# Changing an antibody Fv at its interface with L-rhamnose mutarotase

The target was a bacterial L-rhamnose mutarotase and the binder an antibody Fv. Every structure here was modelled, and every effect on binding was calculated rather than measured.

Target sequence: MKRKASIMFVHQDKYEEYKQRHDDIWPEMAEALKAHGAHHYSIFLDEETGRLFAYLEIEDEEKWRKMADTEVCQRWWKSMAPLMKTNSDFSPVAIDLKEVFYLD

Starting design: VH: QVQLQQPGTDLVKPGASVKLSCKASGYPSPDFLIHWVKQRPGQGLEWIGNIDMDEGKINQNEKFKNKATLTVDKSSSTAYMHLSSLTSEDSAVYYCAIRRRVNNYWGQGTTLTVSS VL: DIVMTQSQKFMSTSVGDRVSVTCKASQNIYNVLAWYQQKPGQSPKALIYSASRRASGVPDRFTGSGSGTDFTLTISDVQSEDLTEYFCEQGLSQHVTFGGGTKLEIK

Computed backbone of the complex, before any changes:
Amino acid sequence: MKRKASIMFVHQDKYEEYKQRHDDIWPEMAEALKAHGAHHYSIFLDEETGRLFAYLEIEDEEKWRKMADTEVCQRWWKSMAPLMKTNSDFSPVAIDLKEVFYLD
Amino acid sequence: QVQLQQPGTDLVKPGASVKLSCKASGYPSPDFLIHWVKQRPGQGLEWIGNIDMDEGKINQNEKFKNKATLTVDKSSSTAYMHLSSLTSEDSAVYYCAIRRRVNNYWGQGTTLTVSS
Amino acid sequence: DIVMTQSQKFMSTSVGDRVSVTCKASQNIYNVLAWYQQKPGQSPKALIYSASRRASGVPDRFTGSGSGTDFTLTISDVQSEDLTEYFCEQGLSQHVTFGGGTKLEIK
């Protein structure tokens, strides 16, 4: 399992809606995440800045990378795009973080 | 497999209009943008705009707002760009593209020649 | 509009060298920066996305770095097929602008 962390950006007036949509995550989206090897997926919000800190563990990087090409992920990204900063393909702006400590 | 099909060439007279097409195939849903890009001979790439293939929403470079009109025919998965009041400055290769994180898909481009 | 500037239009290099192509954004674009290679008569080919990630099938000798406003494409161990043109692109908030391009030439 590889550990991955990143920062994303939610608009300051959209915090509650961001949470609500994840609380009501589409069953198909949740299934796709698990099918592509995601485990222990947590997203934390810094309410002062609008930064979202995502953490997950993945089984395999190539398997996980294919998640982005799925139809459900593309629909999810487009649906979420009004709430956050995005690239031109609706994917979230995401900054990879370097792991600097791990305790087993 | 995703493909973007564009006509290879078009020859038109100054002052005329032309409608360029870009047919998308192999994409799993219409939730994507088609980007249009201009490249004059020996010059760099210039973004014209994009169109949402599902909703028809347009983002466009202000430079082209009076030159290019973007439309979509959702039923045929075809994007169109109408260029009006053509001059020699419009002679270029025009690409359509889908930008993806891992894979970018580009048409082969349409070479437009505006000549008397 | 976000202006993307590639200050050098031409750069001379030799096979086996290390060369760096620079791109500067007029405002913070985070990591929303791509690099393209274009050979004469061909469509652009994506090399780097999100400033530092290699596109599928791109050799390890191509690396991208930078964030915010200053970005660099580095080609280590330059090959003869690399002596062509490179463009940066930003796509923040669905508006796209390209750099003017940098052509690598043999020294």

Numbering runs sequentially along each chain, not by an antibody scheme. Residues labelled heavy or light belong to the binder.

In the starting model, the heavy chain faced a helical stretch of the target, with heavy Asp31, Asp52 and Glu55 forming salt bridges to target Lys78. Both CDR3 loops met the target loop around Ser88. Light Tyr30 rested against target Phe9, Lys85 and Val93, and light Arg53 paired with target Asp96. This design was the first baseline.

## 1. Heavy Asp52Trp and light Gly91Thr/Ser93Gln

Heavy Asp52 paired with target Lys78, while light Gly91 and Ser93 made main-chain hydrogen bonds to target Ser88 and Thr86. Set against the baseline, the variant was predicted to be a much weaker binder and was dropped. No reliable pose emerged. Losing a charge pair and crowding the main-chain contacts could both have contributed.

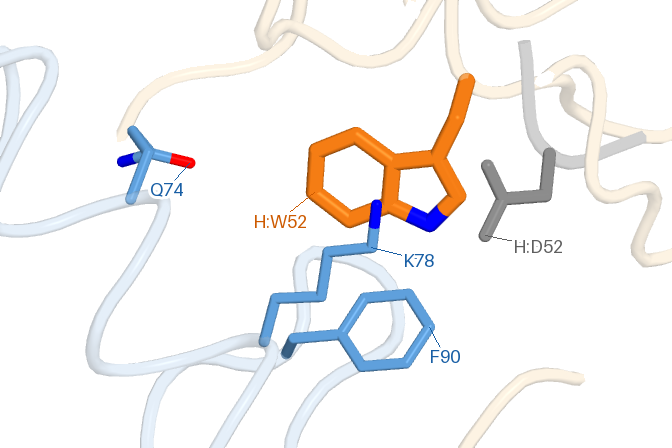
Heavy Asp52Trp with target Gln74, Lys78 and Phe90, showing the old side chain in gray, the new one in orange and target residues in blue. Each close-up shows one of several predicted models, with close polar atoms joined by dashes; only those that persist from model to model count as bonds in the text.

## 2. Heavy Val102Arg

Heavy Val102, in CDR-H3, only grazed target Arg65. With arginine there, the predicted grip tightened, and the variant became the baseline. The new side chain lay against target Arg65 despite their like charges. Arginines can stack their flat guanidinium groups, so added contact may have outweighed repulsion.

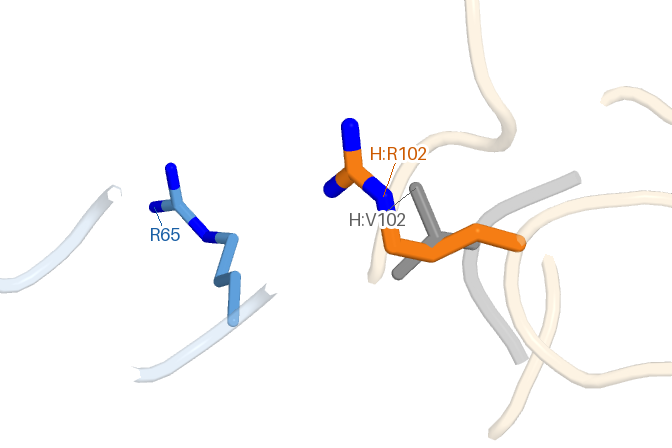
Heavy Val102Arg beside target Arg65.

## 3. Heavy Arg99Gly and light Ser93Pro

Heavy Arg99 hydrogen-bonded to target Ser88, and light Ser93 to the main chain of target Thr86. The models suggested that these changes would severely compromise binding, so neither was kept. The complex could not be placed with confidence. Proline lacks an amide hydrogen and glycine loosens a loop, so either might have unsettled these contacts.

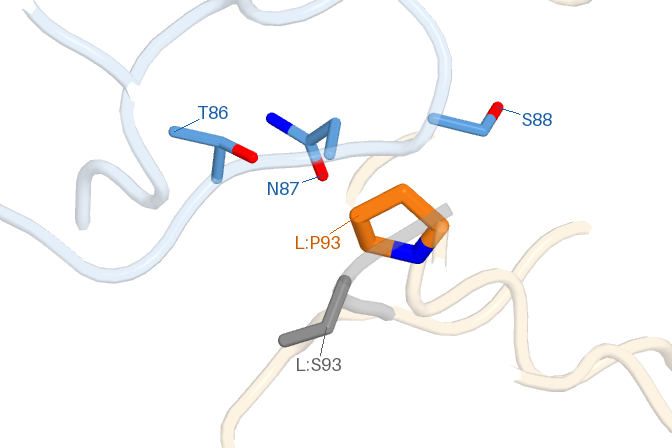
Light Ser93Pro with target Thr86, Asn87 and Ser88.

## 4. Light Gly91Ser

Light Gly91, in CDR-L3, bonded main chain to main chain with target Ser88. Introducing serine lowered the predicted affinity, and glycine stayed. The serine pressed against target Ser88, but the hydrogen bond was gone. Even a small side chain apparently hindered the close approach of the backbones.

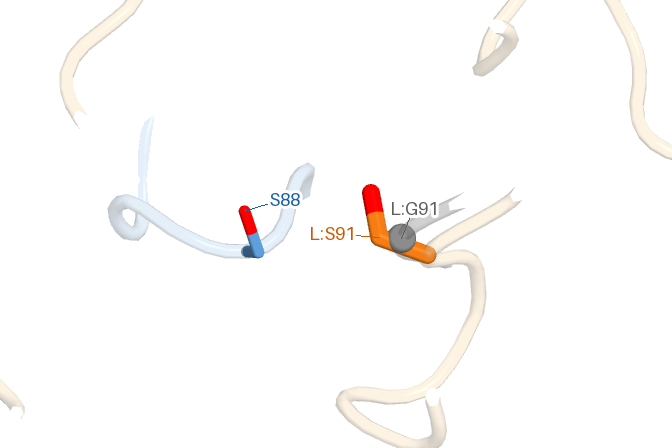
Light Gly91Ser beside target Ser88.

## 5. Heavy His35Leu and light Gln94Val

Heavy His35 brushed target Ser88. In the baseline, light Gln94 hydrogen-bonded to target Thr86 and the Asn87 backbone, and lay against Ser88 and Phe90. The variant was a weaker binder in the calculation and was set aside.

The leucine made no lasting contact, the valine scarcely reached target Ser88, and heavy Asp31 lost its bridge to target Lys78. Valine lacks glutamine's reach and amide group, which probably mattered, although it was not tested alone.

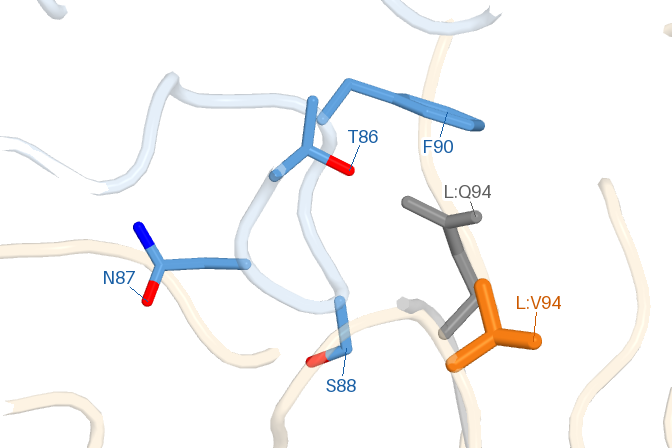
Light Gln94Val with target Thr86, Asn87, Ser88 and Phe90.

## 6. Light Tyr30Met/Asn31Thr

In CDR-L1, light Tyr30 covered target Phe9, Lys85 and Val93, and light Asn31 hydrogen-bonded to the backbone of target Ala94. The changes greatly loosened the predicted grip and were discarded. Without a dependable pose, poorer packing by flexible methionine could not be distinguished from a lost asparagine bond.

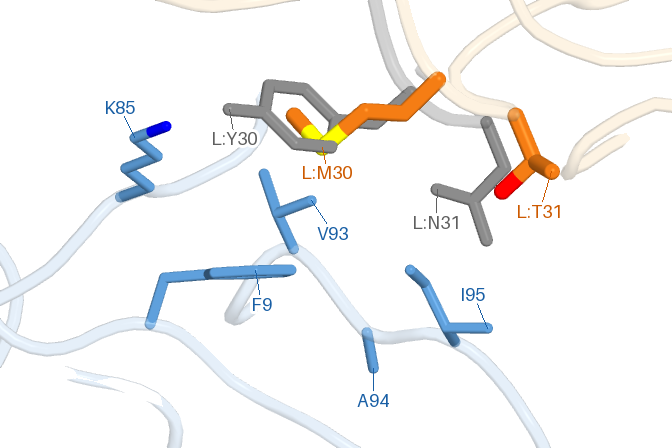
Light Tyr30Met/Asn31Thr with target Phe9, Lys85, Val93, Ala94 and Ile95.

## 7. Heavy Arg99His/Arg101Pro and light Tyr30Ile

Heavy Arg99 bonded to target Ser88, and heavy Arg101 touched target Trp77 and Ser91 while its backbone bonded to Asp89. Light Tyr30 still covered target Phe9, Lys85 and Val93. These changes were expected to improve binding, and all three entered the baseline.

Heavy His99 reached target Ser88 through a backbone hydrogen bond, and heavy Pro101 settled against target Asn87. Light Ile30 traded target Lys85 for Ile95, giving it wholly hydrophobic partners. Unchanged heavy Arg100 stopped packing against target Gln74 and engaged Asp69, Asp89 and the Ala68 backbone. A reshaped CDR-H3 and a better hydrophobic fit were both plausible causes.

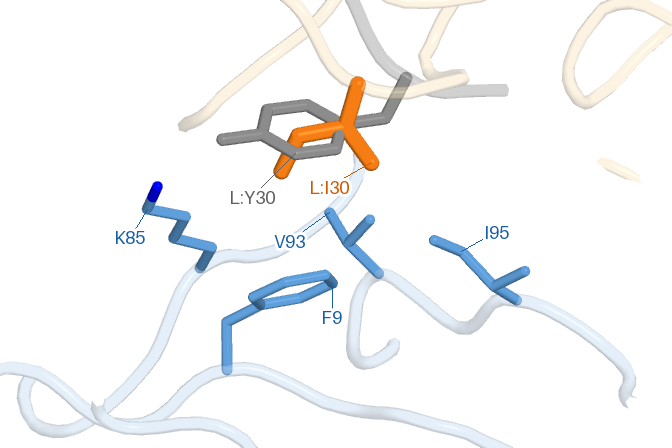
Light Tyr30Ile with target Phe9, Lys85, Val93 and Ile95.

## 8. Heavy Pro101Ala and light Gly91Glu

Heavy Pro101 rested on target Asn87, and light Gly91 held its main-chain bond to target Ser88. Introducing the pair reduced the computed affinity, leaving the baseline unchanged.

The alanine's backbone bonded to target Asp89, and the glutamate touched and hydrogen-bonded to target Ser88. Heavy Asp54 also gained a bridge to target Lys78. These gains seemingly did not repay the loss of the main-chain pairing, the packing on target Asn87 and heavy Ser29's bond to target Gln74.

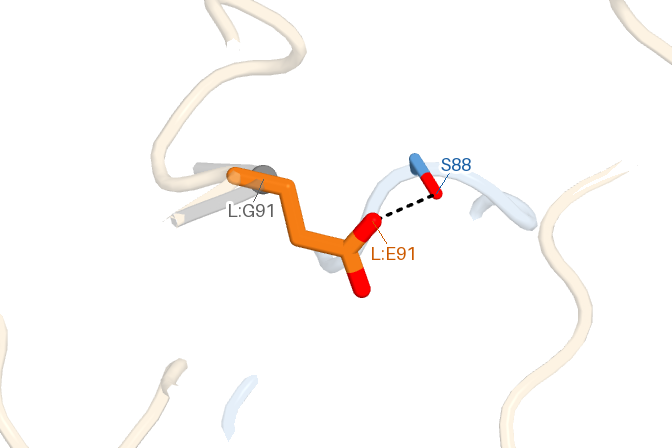
Light Gly91Glu beside target Ser88.

## 9. Light Ile30Met/Gly91Trp

Light Ile30 sat against target Phe9, Val93 and Ile95, and light Gly91 against the Ser88 backbone. The variant was modelled as a far weaker binder than the baseline and was rejected. It gave no trustworthy pose. Tryptophan seemed a likely obstacle where even serine had been unfavorable, though methionine may have shared the blame.

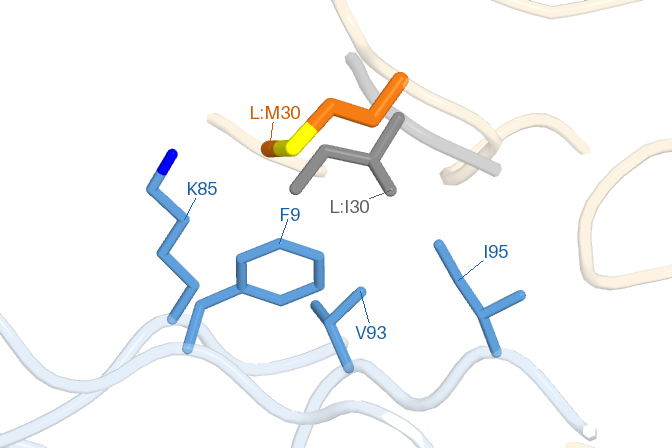
Light Ile30Met, laid onto the earlier design's pose, with target Phe9, Lys85, Val93 and Ile95.

## 10. Heavy Asp52Asn and light Arg53Gly

Heavy Asp52 paired with target Lys78. Light Arg53, in CDR-L2, paired with target Asp96 while lying near Arg65. The changes loosened the modelled grip and were not retained. The asparagine hardly met target Lys78, and the glycine had no stable contact. Losing the salt bridges probably cost more than was gained by easing repulsion from target Arg65.

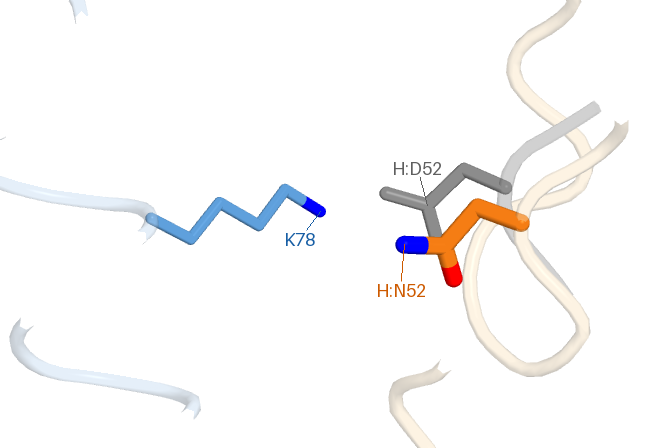
Heavy Asp52Asn beside target Lys78.

## 11. Heavy Ser29Asp/Asp54Glu

Heavy Ser29 lay against target Glu71 and hydrogen-bonded to Gln74, while heavy Asp54 skimmed target Lys78. Binding was predicted to suffer if both were changed, so the baseline stood.

The new aspartate made only glancing contact with target Glu71 and Gln74, and the glutamate found no steady partner. Heavy Arg100 also lost its bond to target Ala68 and its bridge to Asp89. Placing an acid beside target Glu71 may have displaced the loop.

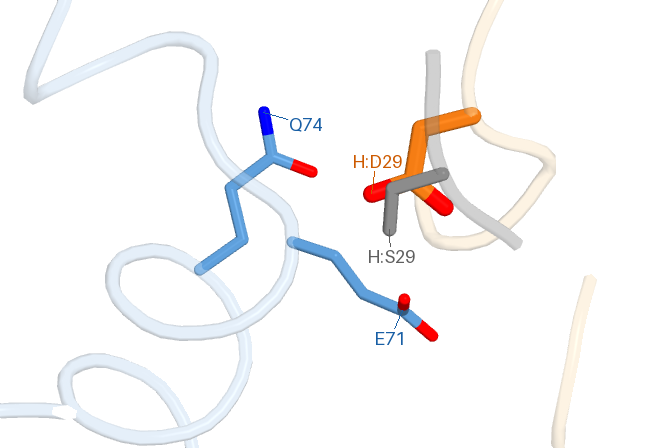
Heavy Ser29Asp with target Glu71 and Gln74.

## 12. Heavy Asp31Arg/Pro101Tyr/Asn103Arg

Heavy Asp31 bridged to target Lys78 but sat near the like-charged Glu71. Heavy Pro101 rested on target Asn87, and heavy Asn103 grazed target Asp69. Introducing the three changes sharply lowered the predicted affinity, and none was carried forward.

Heavy Arg31 paired with target Glu71 but pressed against positively charged Arg75, and heavy Arg103 paired with target Asp69. The tyrosine only brushed its surroundings, while heavy His99 and light Gln94 lost bonds to target Ser88 and Thr86. The new salt bridges apparently could not offset a poorer fit against the target loop.

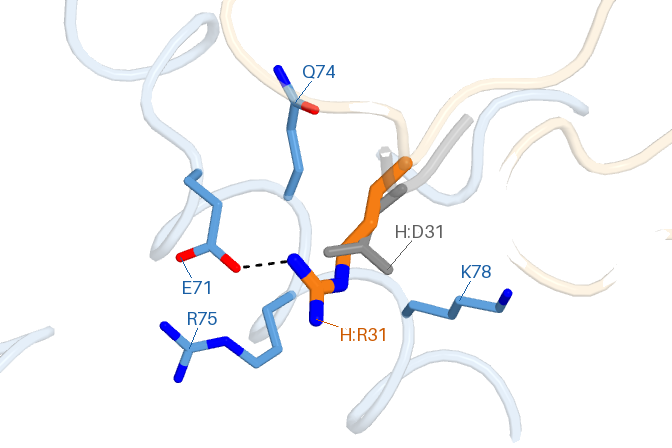
Heavy Asp31Arg with target Glu71, Gln74, Arg75 and Lys78.

## 13. Light Gly91Asn

Light Gly91 still paired with the main chain of target Ser88. The asparagine variant was a weaker predicted binder than the baseline and was dropped. Like serine, asparagine touched target Ser88 without preserving that bond, and light Val32 lost its packing against target Asn87. This again suggested too little room for a side chain.

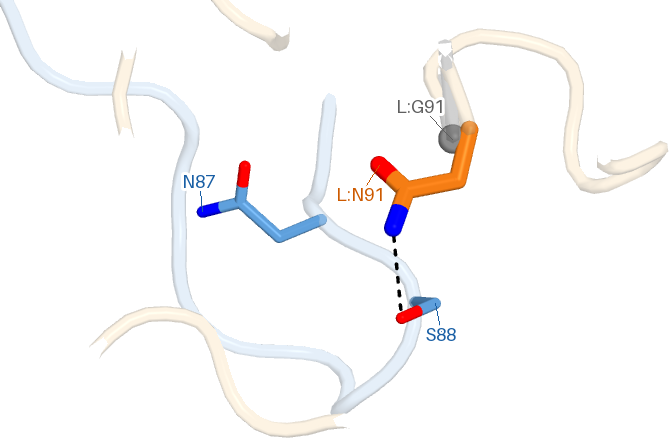
Light Gly91Asn with target Asn87 and Ser88.

## 14. Heavy Asp31His and light Leu92Ile

Heavy Asp31 lay between attraction to target Lys78 and repulsion from Glu71. Light Leu92 lightly touched target Thr86 and Val93. The changes tightened the computed grip, and both joined the baseline.

The histidine hydrogen-bonded to target Glu71 and nestled against Glu71, Gln74 and Arg75, while heavy Asp54 picked up a bridge to target Lys78. The isoleucine only grazed target Thr86, and light Val32 no longer packed against target Asn87. A largely neutral ring may have suited this mixed-charge helix better than aspartate or arginine, although its effect was not isolated.

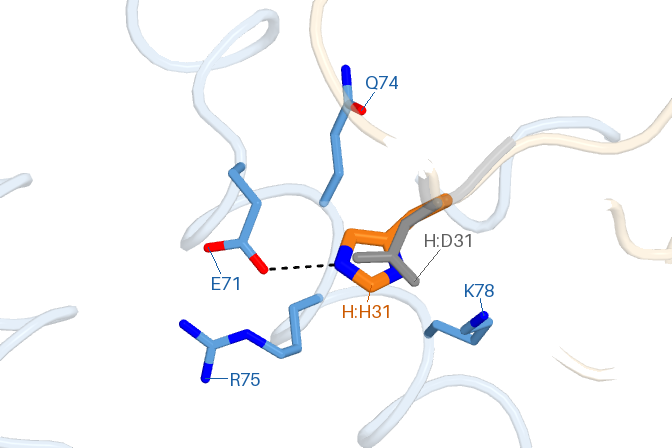
Heavy Asp31His with target Glu71, Gln74, Arg75 and Lys78.

## 15. Heavy Phe32Gln/Arg100Val

Heavy Phe32 had no persistent target contact. Heavy Arg100 bridged to target Asp69 and Asp89 and bonded to the Ala68 backbone. The calculation indicated that these changes would compromise binding, and they were not kept.

The glutamine bonded to target Gln74, and heavy His99 gained contact with target Ser88. However, the valine scarcely touched target Asp89, and heavy Asp54 and Glu55 lost their bridges to target Lys78. Removing a long cation from between the target's aspartates was the likeliest cost.

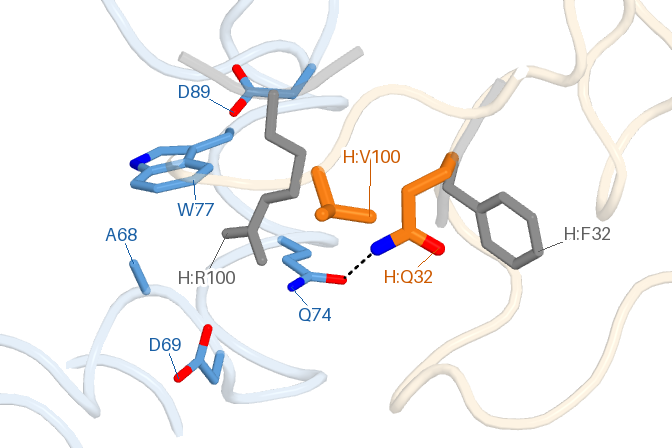
Heavy Phe32Gln/Arg100Val with target Ala68, Asp69, Gln74, Trp77 and Asp89.

## The resulting design

Variant 14 was the best overall, carrying heavy Asp31His/Arg99His/Arg101Pro/Val102Arg and light Tyr30Ile/Leu92Ile. Its interface was confidently modelled, and it was predicted to bind far better than the starting design.

Final design: VH: QVQLQQPGTDLVKPGASVKLSCKASGYPSPHFLIHWVKQRPGQGLEWIGNIDMDEGKINQNEKFKNKATLTVDKSSSTAYMHLSSLTSEDSAVYYCAIHRPRNNYWGQGTTLTVSS VL: DIVMTQSQKFMSTSVGDRVSVTCKASQNIINVLAWYQQKPGQSPKALIYSASRRASGVPDRFTGSGSGTDFTLTISDVQSEDLTEYFCEQGISQHVTFGGGTKLEIK

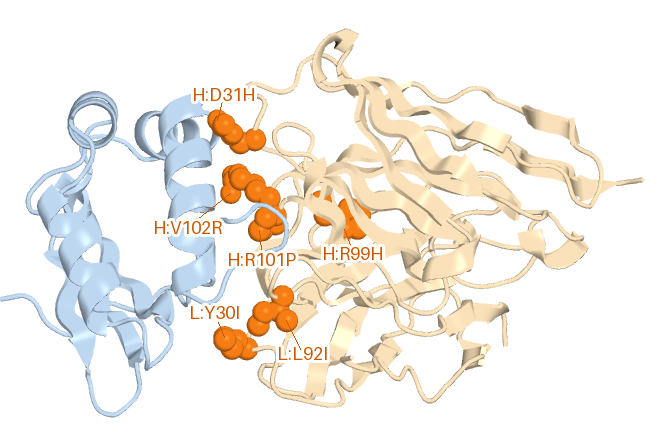
The whole final complex, with the target in pale blue, the binder in pale orange and side chains that differ from the start as orange spheres.

## What the predictions favored against this target

The predictions favored a close fit to the target loop from Thr86 to Phe90, with glycine at light 91, main-chain bonding from light Ser93, a long amide at light 94 and compact proline at heavy 101. Beside that loop, they favored a branched hydrophobe at light 30 against target Phe9, Val93 and Ile95, with light Asn31 bonding to the target backbone.

Charges were favored where they had clear partners: acids at heavy 52, 54 and 55 around target Lys78, and arginines at heavy 100 and light 53 facing the target's aspartates. Arginine at heavy 102 also helped, apparently through packing. Near target Glu71, the preferred residues were serine at heavy 29 and histidine at heavy 31.

The clearest thing to avoid was a side chain at light 91. Methionine at light 30, an acid at heavy 29, and changes that removed established salt bridges without replacement or gave up loop hydrogen bonds for new charge pairs were also disfavored, though only in combination with other changes.